# Substitutions in a minibinder against an Acinetobacter SMI1/KNR4 family protein

Target sequence: MDKYKIFNSAIVFVQSFNELNIAHEAYRGKEKDFSYFDSIKATKDIDPAWIFEEYSLKAESDLLPIGLGYSEHLTYFIDPSFKFYGGYDDYFCKIGDSVNSFFNNIFYEKNFIQL

Starting 65-residue minibinder: RKAFIELEFSGSFESAAATLAFFANMFIESGRADRDELLAQVREVLRLSLADIRRFLRDLFREYG

Computed backbone of the complex, before any changes:
């Protein structure tokens, strides 16, 4: 993609976790929800304008889509420093400062910080 | 109470091995699993098939998730 800047953290993440599908608790309550890690699908499913004109400005960093969660509503992003974010239209949040905290927040703690 | 977490993985052997190593370490660092015991199991499973790694990943989350 001419607009997307590929960086090492995204390559490492995709090499490790692409094609991983996870059933976990929903954000609110005890119902089941899903996260699916597929960078190609996540990139195709989002209008690039959201990333380049909104999310990257809020994150103050370049972002690449890496997956989808919560019934494919939330797009997951990674930045060059292994920080993780989620976006859905005008909602944008920080999910983790590391791969470990990212998965912990998705699975257990749900500490998503709206930006 | 344990969260219900289930993994389905359709990627390569190398990706499955990386995923397994990462989550095993996550459970060790969080104190959910004994280091020596889990690492021995992981080393043994990594000598097996992709299907064995996928099954071990599911069992790992049922045990420690």
């Amino acid at each position: 993609m001419d607009k997307y800047k590929i960086f090492n953290s995204a390559i490492v993440f995709v090499q490790s976790f692409n094609e991983l599908n996870i059933a976990h608790e929903a954000y609110r309550g005890k119902e089941k929800d899903f996260s699916y890690f597929d960078s190609i699908k996540a990139t195709k499913d989002i209008d690039p304008a959201w990333i380049f004109e909104e999310y990257s400005l809020k994150a103050e960093s370049d972002l690449l889509p890496i997956g989808l969660g919560y019934s494919e509503h939330l797009t997951y992003f990674i930045d060059p420093s292994f920080k993780f974010y989620g976006g859905y239209d005008d909602y944008f949040c920080k999910i983790g400062d590391s791969v470990n905290s990212f998965f912990n927040n998705i699975f257990y703690e749900k500490n998503f910080i709206q930006l | 109470r344990k969260a219900f977490i289930e993994l389905e993985f359709s990627g390569s052997f190398e990706s499955a091995a990386a995923t397994l190593a990462f989550f095993a370490n996550m459970f060790i660092e969080s104190g959910r699993a004994d280091r020596d015991e889990l690492l021995a199991q992981v080393r043994e499973v990594l000598r097996l098939s992709l299907a064995d790694i996928r099954r071990f990943l599911r069992d790992l989350f049922r045990e420690y998730g």

The site on this SMI1/KNR4 family protein combines a strand, Glu19 to Glu25, with a largely hydrophobic surface formed by Phe17, Leu20, Phe103, Phe107 and Tyr108. The binder pairs its own strand with the target's and lays its first helix across that surface. All structures and binding outcomes here are computational predictions, not measurements.

Each trial modifies the parent sequence, meaning the best design so far.

## Trial 1: E8A

Judged against the parent sequence, E8A confers diminished predicted binding. Binder Glu8 pairs with target Asn21 through the backbone, but the variant has no reliable placement. Alanine can make the same bond, so its low strand propensity or small size may be responsible.

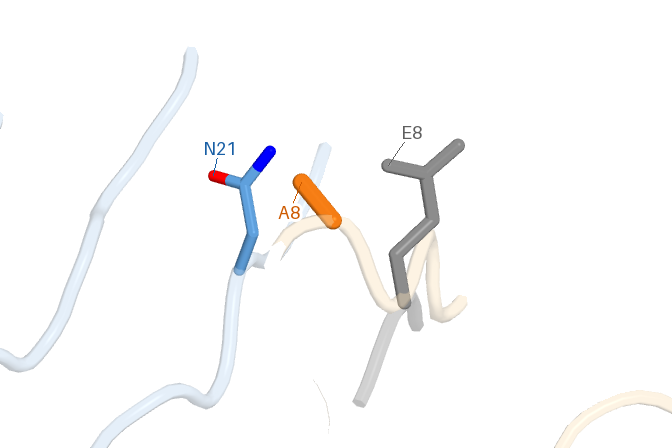
E8A overlaid on the parent's pose near target Asn21, with the old side chain gray, the new one orange and target residues blue. The close-ups each come from a single predicted structure, whose polar contacts are dashed; the text counts only contacts that most of the models share.

## Trial 2: G65R

With G65R installed, the binder is predicted to be inferior. The backbone of its terminal Gly65 hydrogen-bonds to target Tyr108, whereas the variant's pose is uncertain. Arginine may crowd this junction or restrict the backbone.

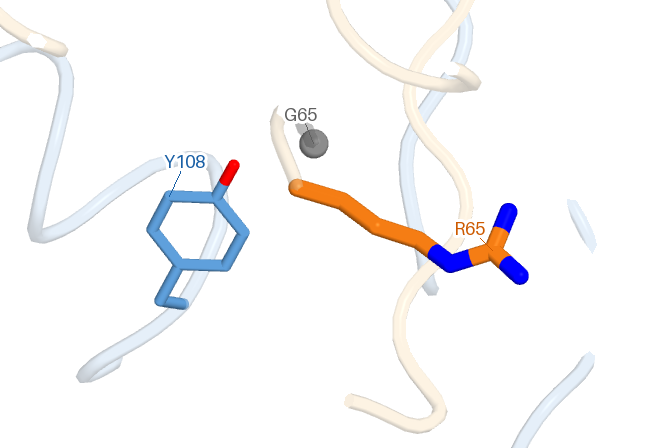
G65R beside target Tyr108.

## Trial 3: L7F

In the L7F variant, the modelled hold on the target is essentially unchanged. Phenylalanine meets target Leu20 and Ile22 as leucine does, suggesting that this strand position accepts varied hydrophobic shapes. Binder Gly11 and Ser15 gain hydrogen bonds, while Arg1 loses its salt bridge to target Glu25.

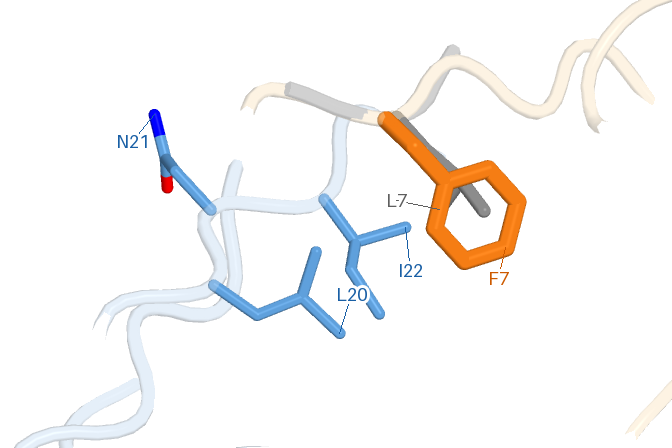
L7F with target Leu20, Asn21 and Ile22.

## Trial 4: F9N/A17Q/M26R

For F9N/A17Q/M26R, much worse binding is likely. In the parent, Phe9 lies against target Glu19 and Leu20, Met26 meets target Phe107, and Ala17 has no steady contact. The variant cannot be placed reliably. Polar groups at the two hydrophobic contacts are a plausible cause, though no substitution is isolated.

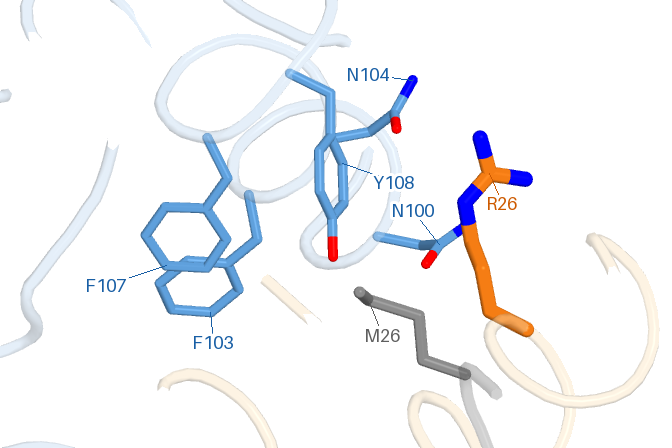
M26R with target Asn100, Phe103, Asn104, Phe107 and Tyr108.

## Trial 5: F23L

The F23L variant is predicted to perform far worse than the parent. Phe23, in the binder's first helix, nests among target Phe17, Leu20, Phe103 and Phe107. Leucine yields no dependable complex, perhaps because it cannot reproduce the ring's fit among these aromatics.

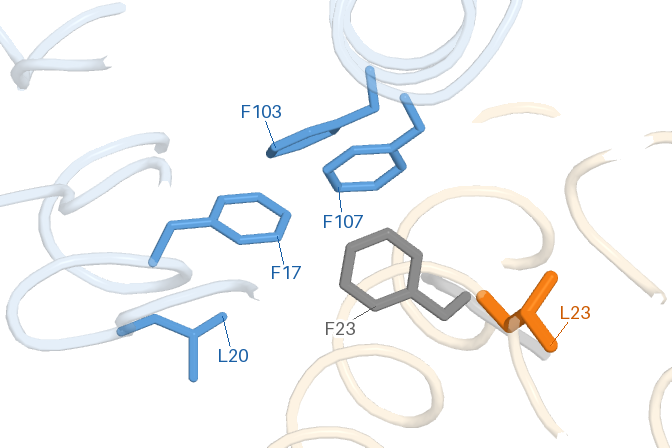
F23L among target Phe17, Leu20, Phe103 and Phe107.

## Trial 6: R32Y

Relative to the parent, R32Y lowers predicted binding. Binder loop residue Arg32 rests against target Tyr108, and the variant's docking is unresolved. A long, flexible cation may suit that ring better than a rigid aromatic does.

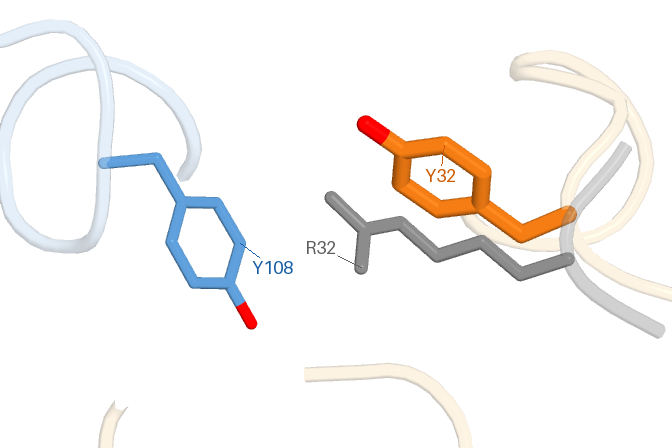
R32Y beside target Tyr108.

## Trial 7: I5T

With I5T in place, the binder is expected to be poorer. Its loop residue Ile5 contacts target Phe107 and Tyr108, while threonine leaves the pose in doubt. The smaller, polar side chain probably covers these rings less well.

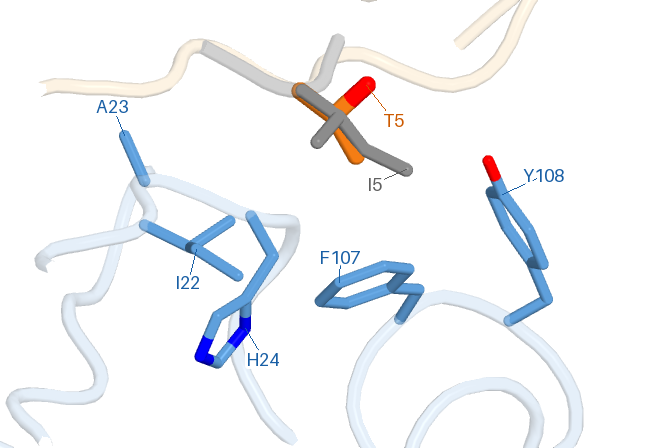
I5T with target Ile22, Ala23, His24, Phe107 and Tyr108.

## Trial 8: E8L

In the E8L variant, the computed hold is about the same. Leucine keeps the backbone bond to target Asn21 and adds side-chain contact with Asn21, Ala23 and Phe34. Binder Leu7 and Phe9 lose touch with target Ile22 and Leu20, respectively, possibly offsetting the gain. Position 8 appears not to require a charge.

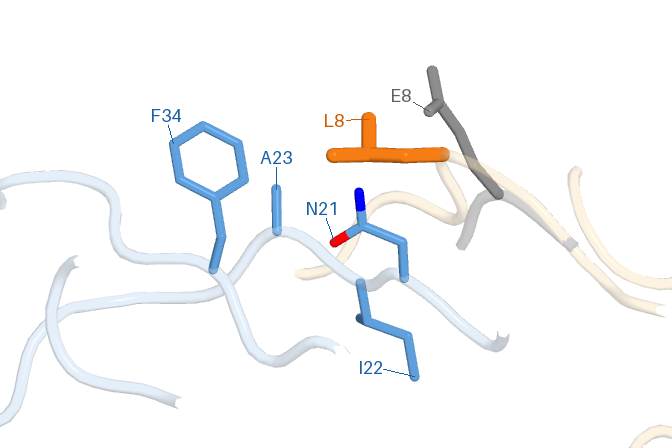
E8L with target Asn21, Ile22, Ala23 and Phe34.

## Trial 9: F4G

For F4G, binding is likely unchanged. Binder Phe4 lies along target His24, Glu25 and Lys32, whereas glycine makes a backbone hydrogen bond to Lys32. Binder Arg1 also loses its salt bridge to target Glu25. Both ring and salt bridge appear dispensable at this polar edge.

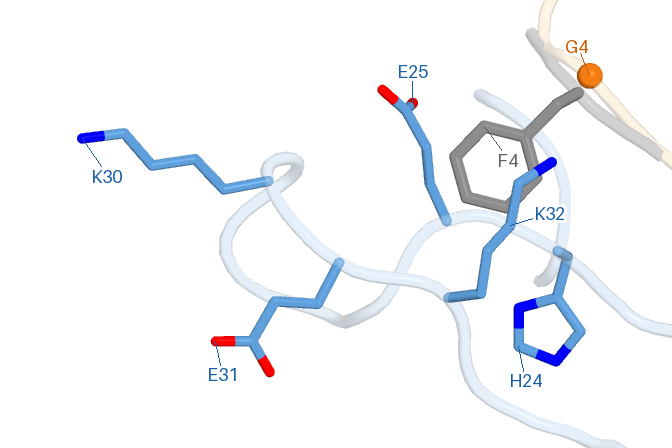
F4G with target His24, Glu25, Lys30, Glu31 and Lys32.

## Trial 10: G11N

The G11N variant is predicted to perform worse than the parent. Binder Gly11 only grazes target Glu19, so the contacts do not explain the variant's uncertain placement. The loop may need glycine's conformational freedom.

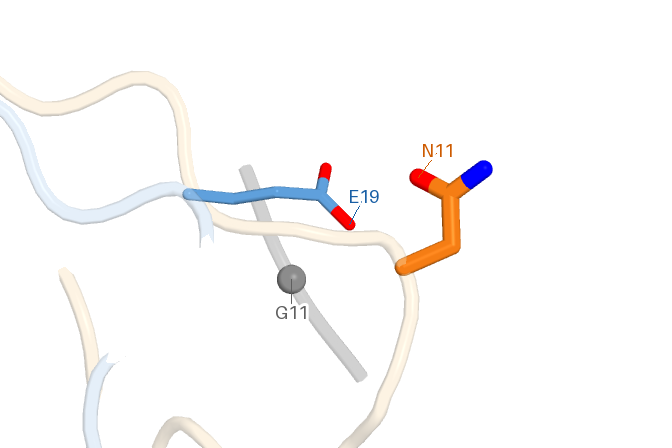
G11N overlaid on the parent's pose near target Glu19.

## Trial 11: F61I

Judged against the parent, F61I confers sharply diminished predicted binding. Phe61, in the binder's third helix, touches target Phe107, and the variant has no trustworthy pose. Isoleucine's β-branched side chain may fit poorly in this helix.

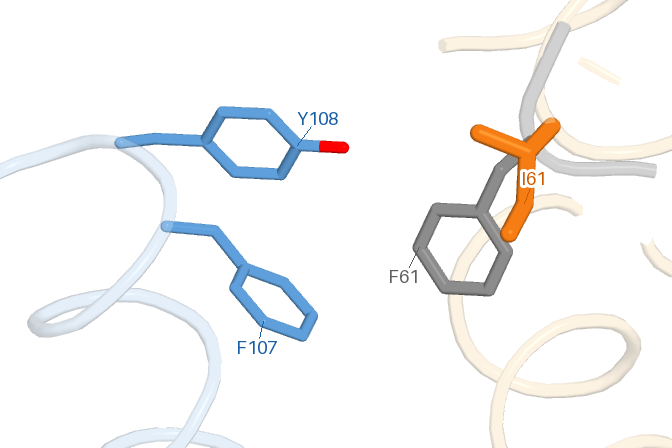
F61I overlaid on the parent's pose near target Phe107 and Tyr108.

## Trial 12: F22E

With F22E installed, the modelled binder is inferior. Phe22 of its first helix covers target Phe17, Val99, Asn100 and Phe103. Glutamate gives no settled complex, consistent with the cost of burying a charge against a mostly nonpolar patch.

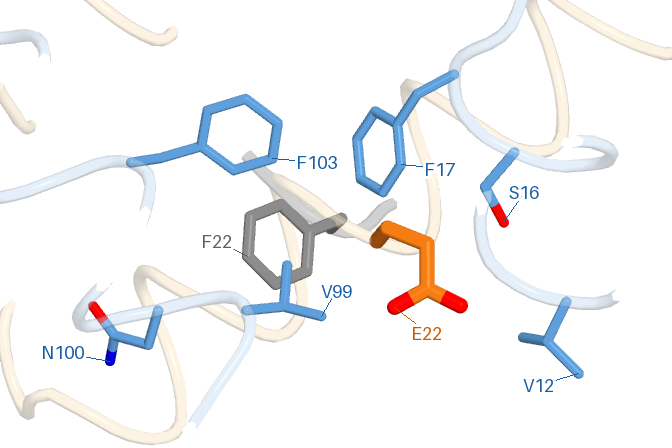
F22E with target Val12, Ser16, Phe17, Val99, Asn100 and Phe103.

## Trial 13: F23M

In the F23M variant, the predicted hold is far weaker. No reliable arrangement replaces the contacts of binder Phe23 with target Phe17, Leu20, Phe103 and Phe107. As with leucine, hydrophobicity alone seems insufficient.

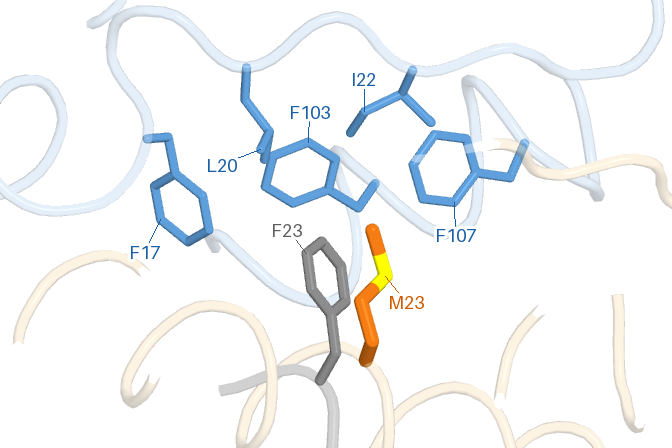
F23M among target Phe17, Leu20, Ile22, Phe103 and Phe107.

## Trial 14: E6H/F23P/M26I

For E6H/F23P/M26I, much worse binding is likely. In the parent, Glu6 pairs with the backbone of target Ala23, and Phe23 and Met26 share target Phe107. The variant's position is indeterminate. Proline removes the ring at position 23 and may break the helix, but the other substitutions could contribute.

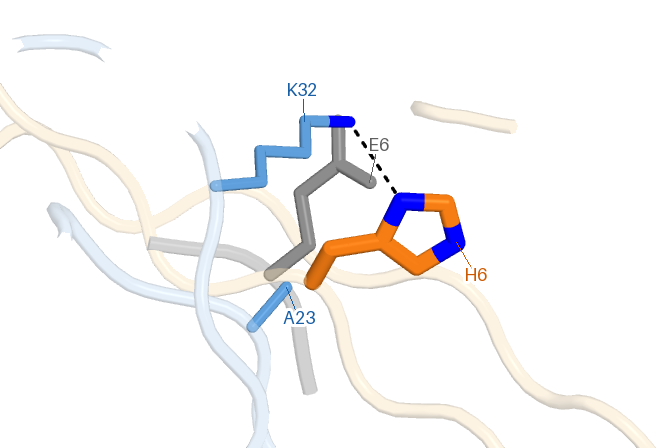
E6H with target Ala23 and Lys32.

## Trial 15: E8L/F9H/R32Y

The E8L/F9H/R32Y variant is predicted to perform far worse than the parent, and no dependable pose emerges. Alone, E8L is neutral and R32Y unfavorable. Replacing binder Phe9 with the more polar histidine beside target Glu19 and Leu20 may add to the loss, although F9H is not tested separately.

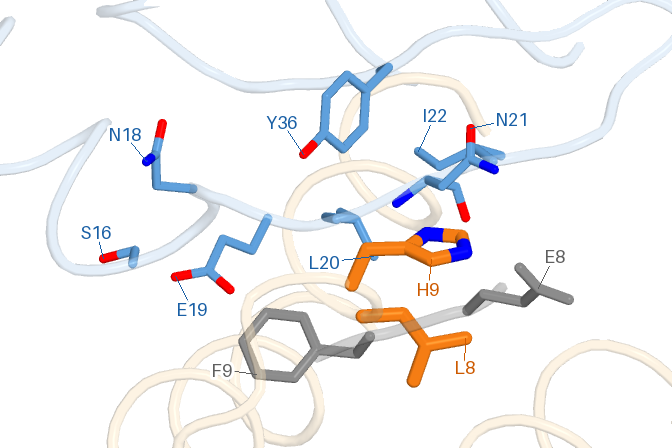
F9H and E8L overlaid on the parent's pose near target Ser16, Asn18, Glu19, Leu20, Asn21, Ile22 and Tyr36.

## Trial 16: F61A

Relative to the parent, F61A confers improved predicted binding. Alanine gives up the contact with target Phe107, while binder Met26 gains target Phe103 and binder Glu6 gains target Ala23. Some contacts lapse, including the one between binder Thr19 and target Phe17. Unlike isoleucine, alanine is small and favors helices, which may let neighboring residues settle against the target. F61A is carried forward.

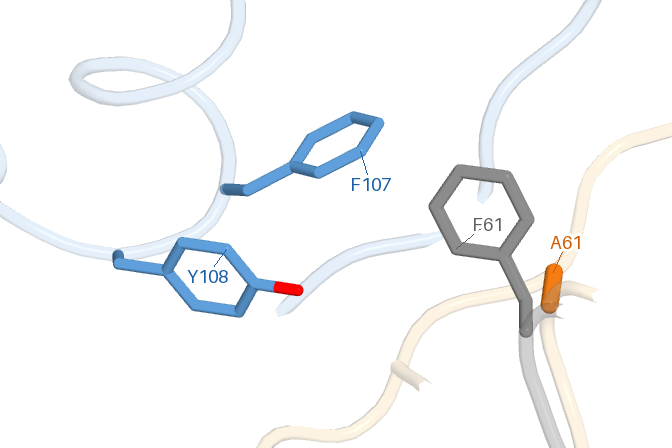
F61A with target Phe107 and Tyr108.

## Trial 17: M26F

With M26F installed, the binder is predicted to be superior. Met26, in its first helix, contacts target Phe103, Asn104 and Phe107; phenylalanine keeps these and extends to Asn100 and Tyr108. Binder Arg32 also gains a hydrogen bond to target Tyr108. The broad ring probably covers this aromatic surface more completely. M26F joins the parent sequence.

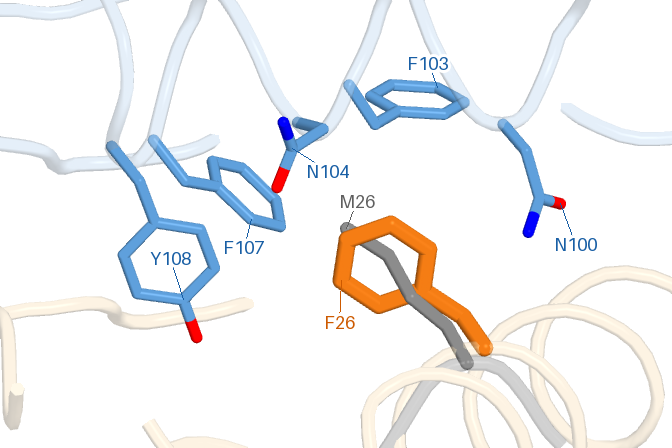
M26F with target Asn100, Phe103, Asn104, Phe107 and Tyr108.

## Trial 18: I5L/L7M/A17K

In the I5L/L7M/A17K variant, the modelled hold is stronger. Binder position 5 trades target Tyr108 for Ile22 and keeps Phe107, while position 7 trades target Leu20 for Phe107 and keeps Ile22. Lys17, like the alanine it replaces, has no steady contact. Binder Glu6 gains a salt bridge to target Lys32, and binder Arg32 loses its hydrogen bond to target Tyr108.

Joint coverage of Ile22 and Phe107 may explain the gain, but no single substitution can be credited. All three are retained.

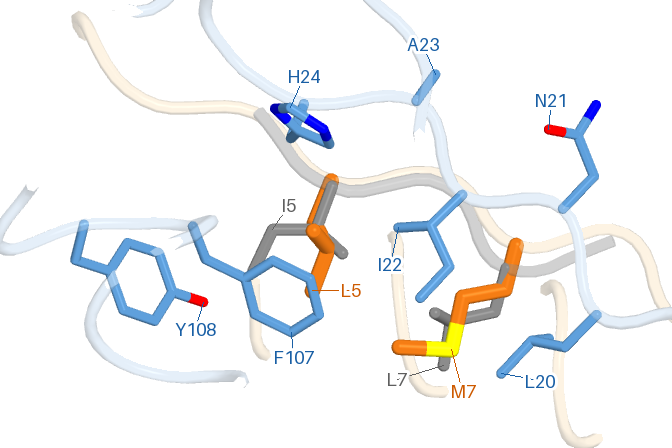
I5L and L7M with target Leu20, Asn21, Ile22, Ala23, His24, Phe107 and Tyr108.

## Trial 19: E8A/F23Y/R32L

For E8A/F23Y/R32L, much worse binding is likely, and the complex is poorly defined. Tyrosine adds a hydroxyl where binder Phe23 sits in the target's nonpolar pocket, and leucine removes the cation beside target Tyr108. E8A is already unfavorable alone in an earlier parent, so the loss cannot be apportioned.

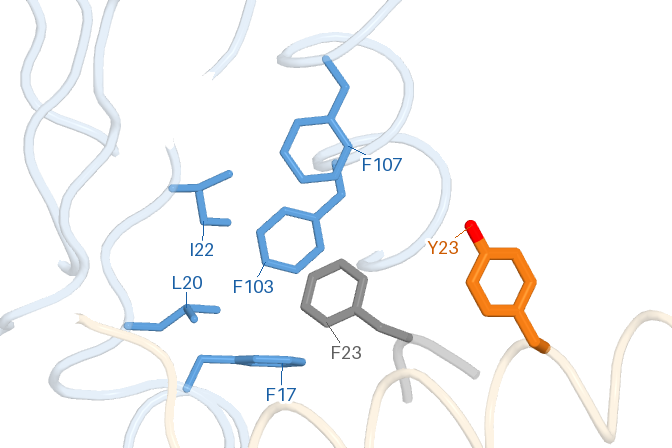
F23Y overlaid on the parent's pose among target Phe17, Leu20, Ile22, Phe103 and Phe107.

## Final design

The best design, from trial 18, carries I5L/L7M/A17K/M26F/F61A. It is predicted to bind far better than the starting design, with a confidently modelled interface.

Final sequence: RKAFLEMEFSGSFESAKATLAFFANFFIESGRADRDELLAQVREVLRLSLADIRRFLRDLAREYG

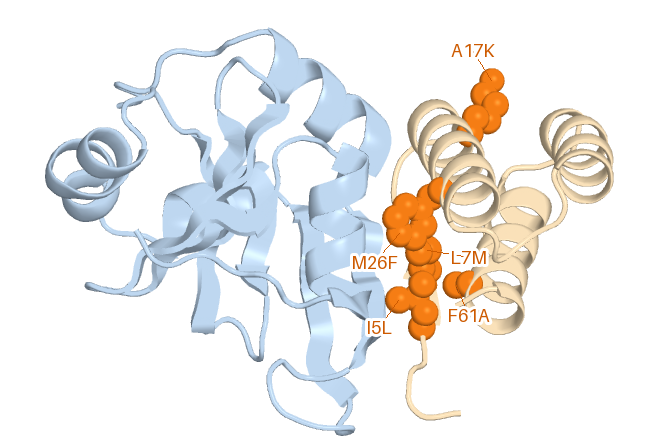
The final complex, with the target pale blue, the binder pale orange and side chains that differ from the start as orange spheres.

## What the target wants from a binder

The predictions favor phenylalanines at binder positions 22, 23 and 26, covering the target surface around Phe17, Phe103 and Phe107. Position 23 appears especially strict, since even leucine and methionine bring large predicted losses.

They also favor backbone pairing from binder positions 6, 8 and 10 to target Ala23, Asn21 and Glu19. Hydrophobic side chains suit binder positions 5 and 7, facing target Ile22 and Phe107, and probably position 9, facing target Leu20. Position 8 accepts glutamate or leucine, and position 4 can do without its ring.

Elsewhere in the binder, the models prefer alanine at 61, glycine at 11, and Arg32 and Gly65 beside target Tyr108. They disfavor polar or charged replacements on the hydrophobic face, alanine at 8 and isoleucine at 61.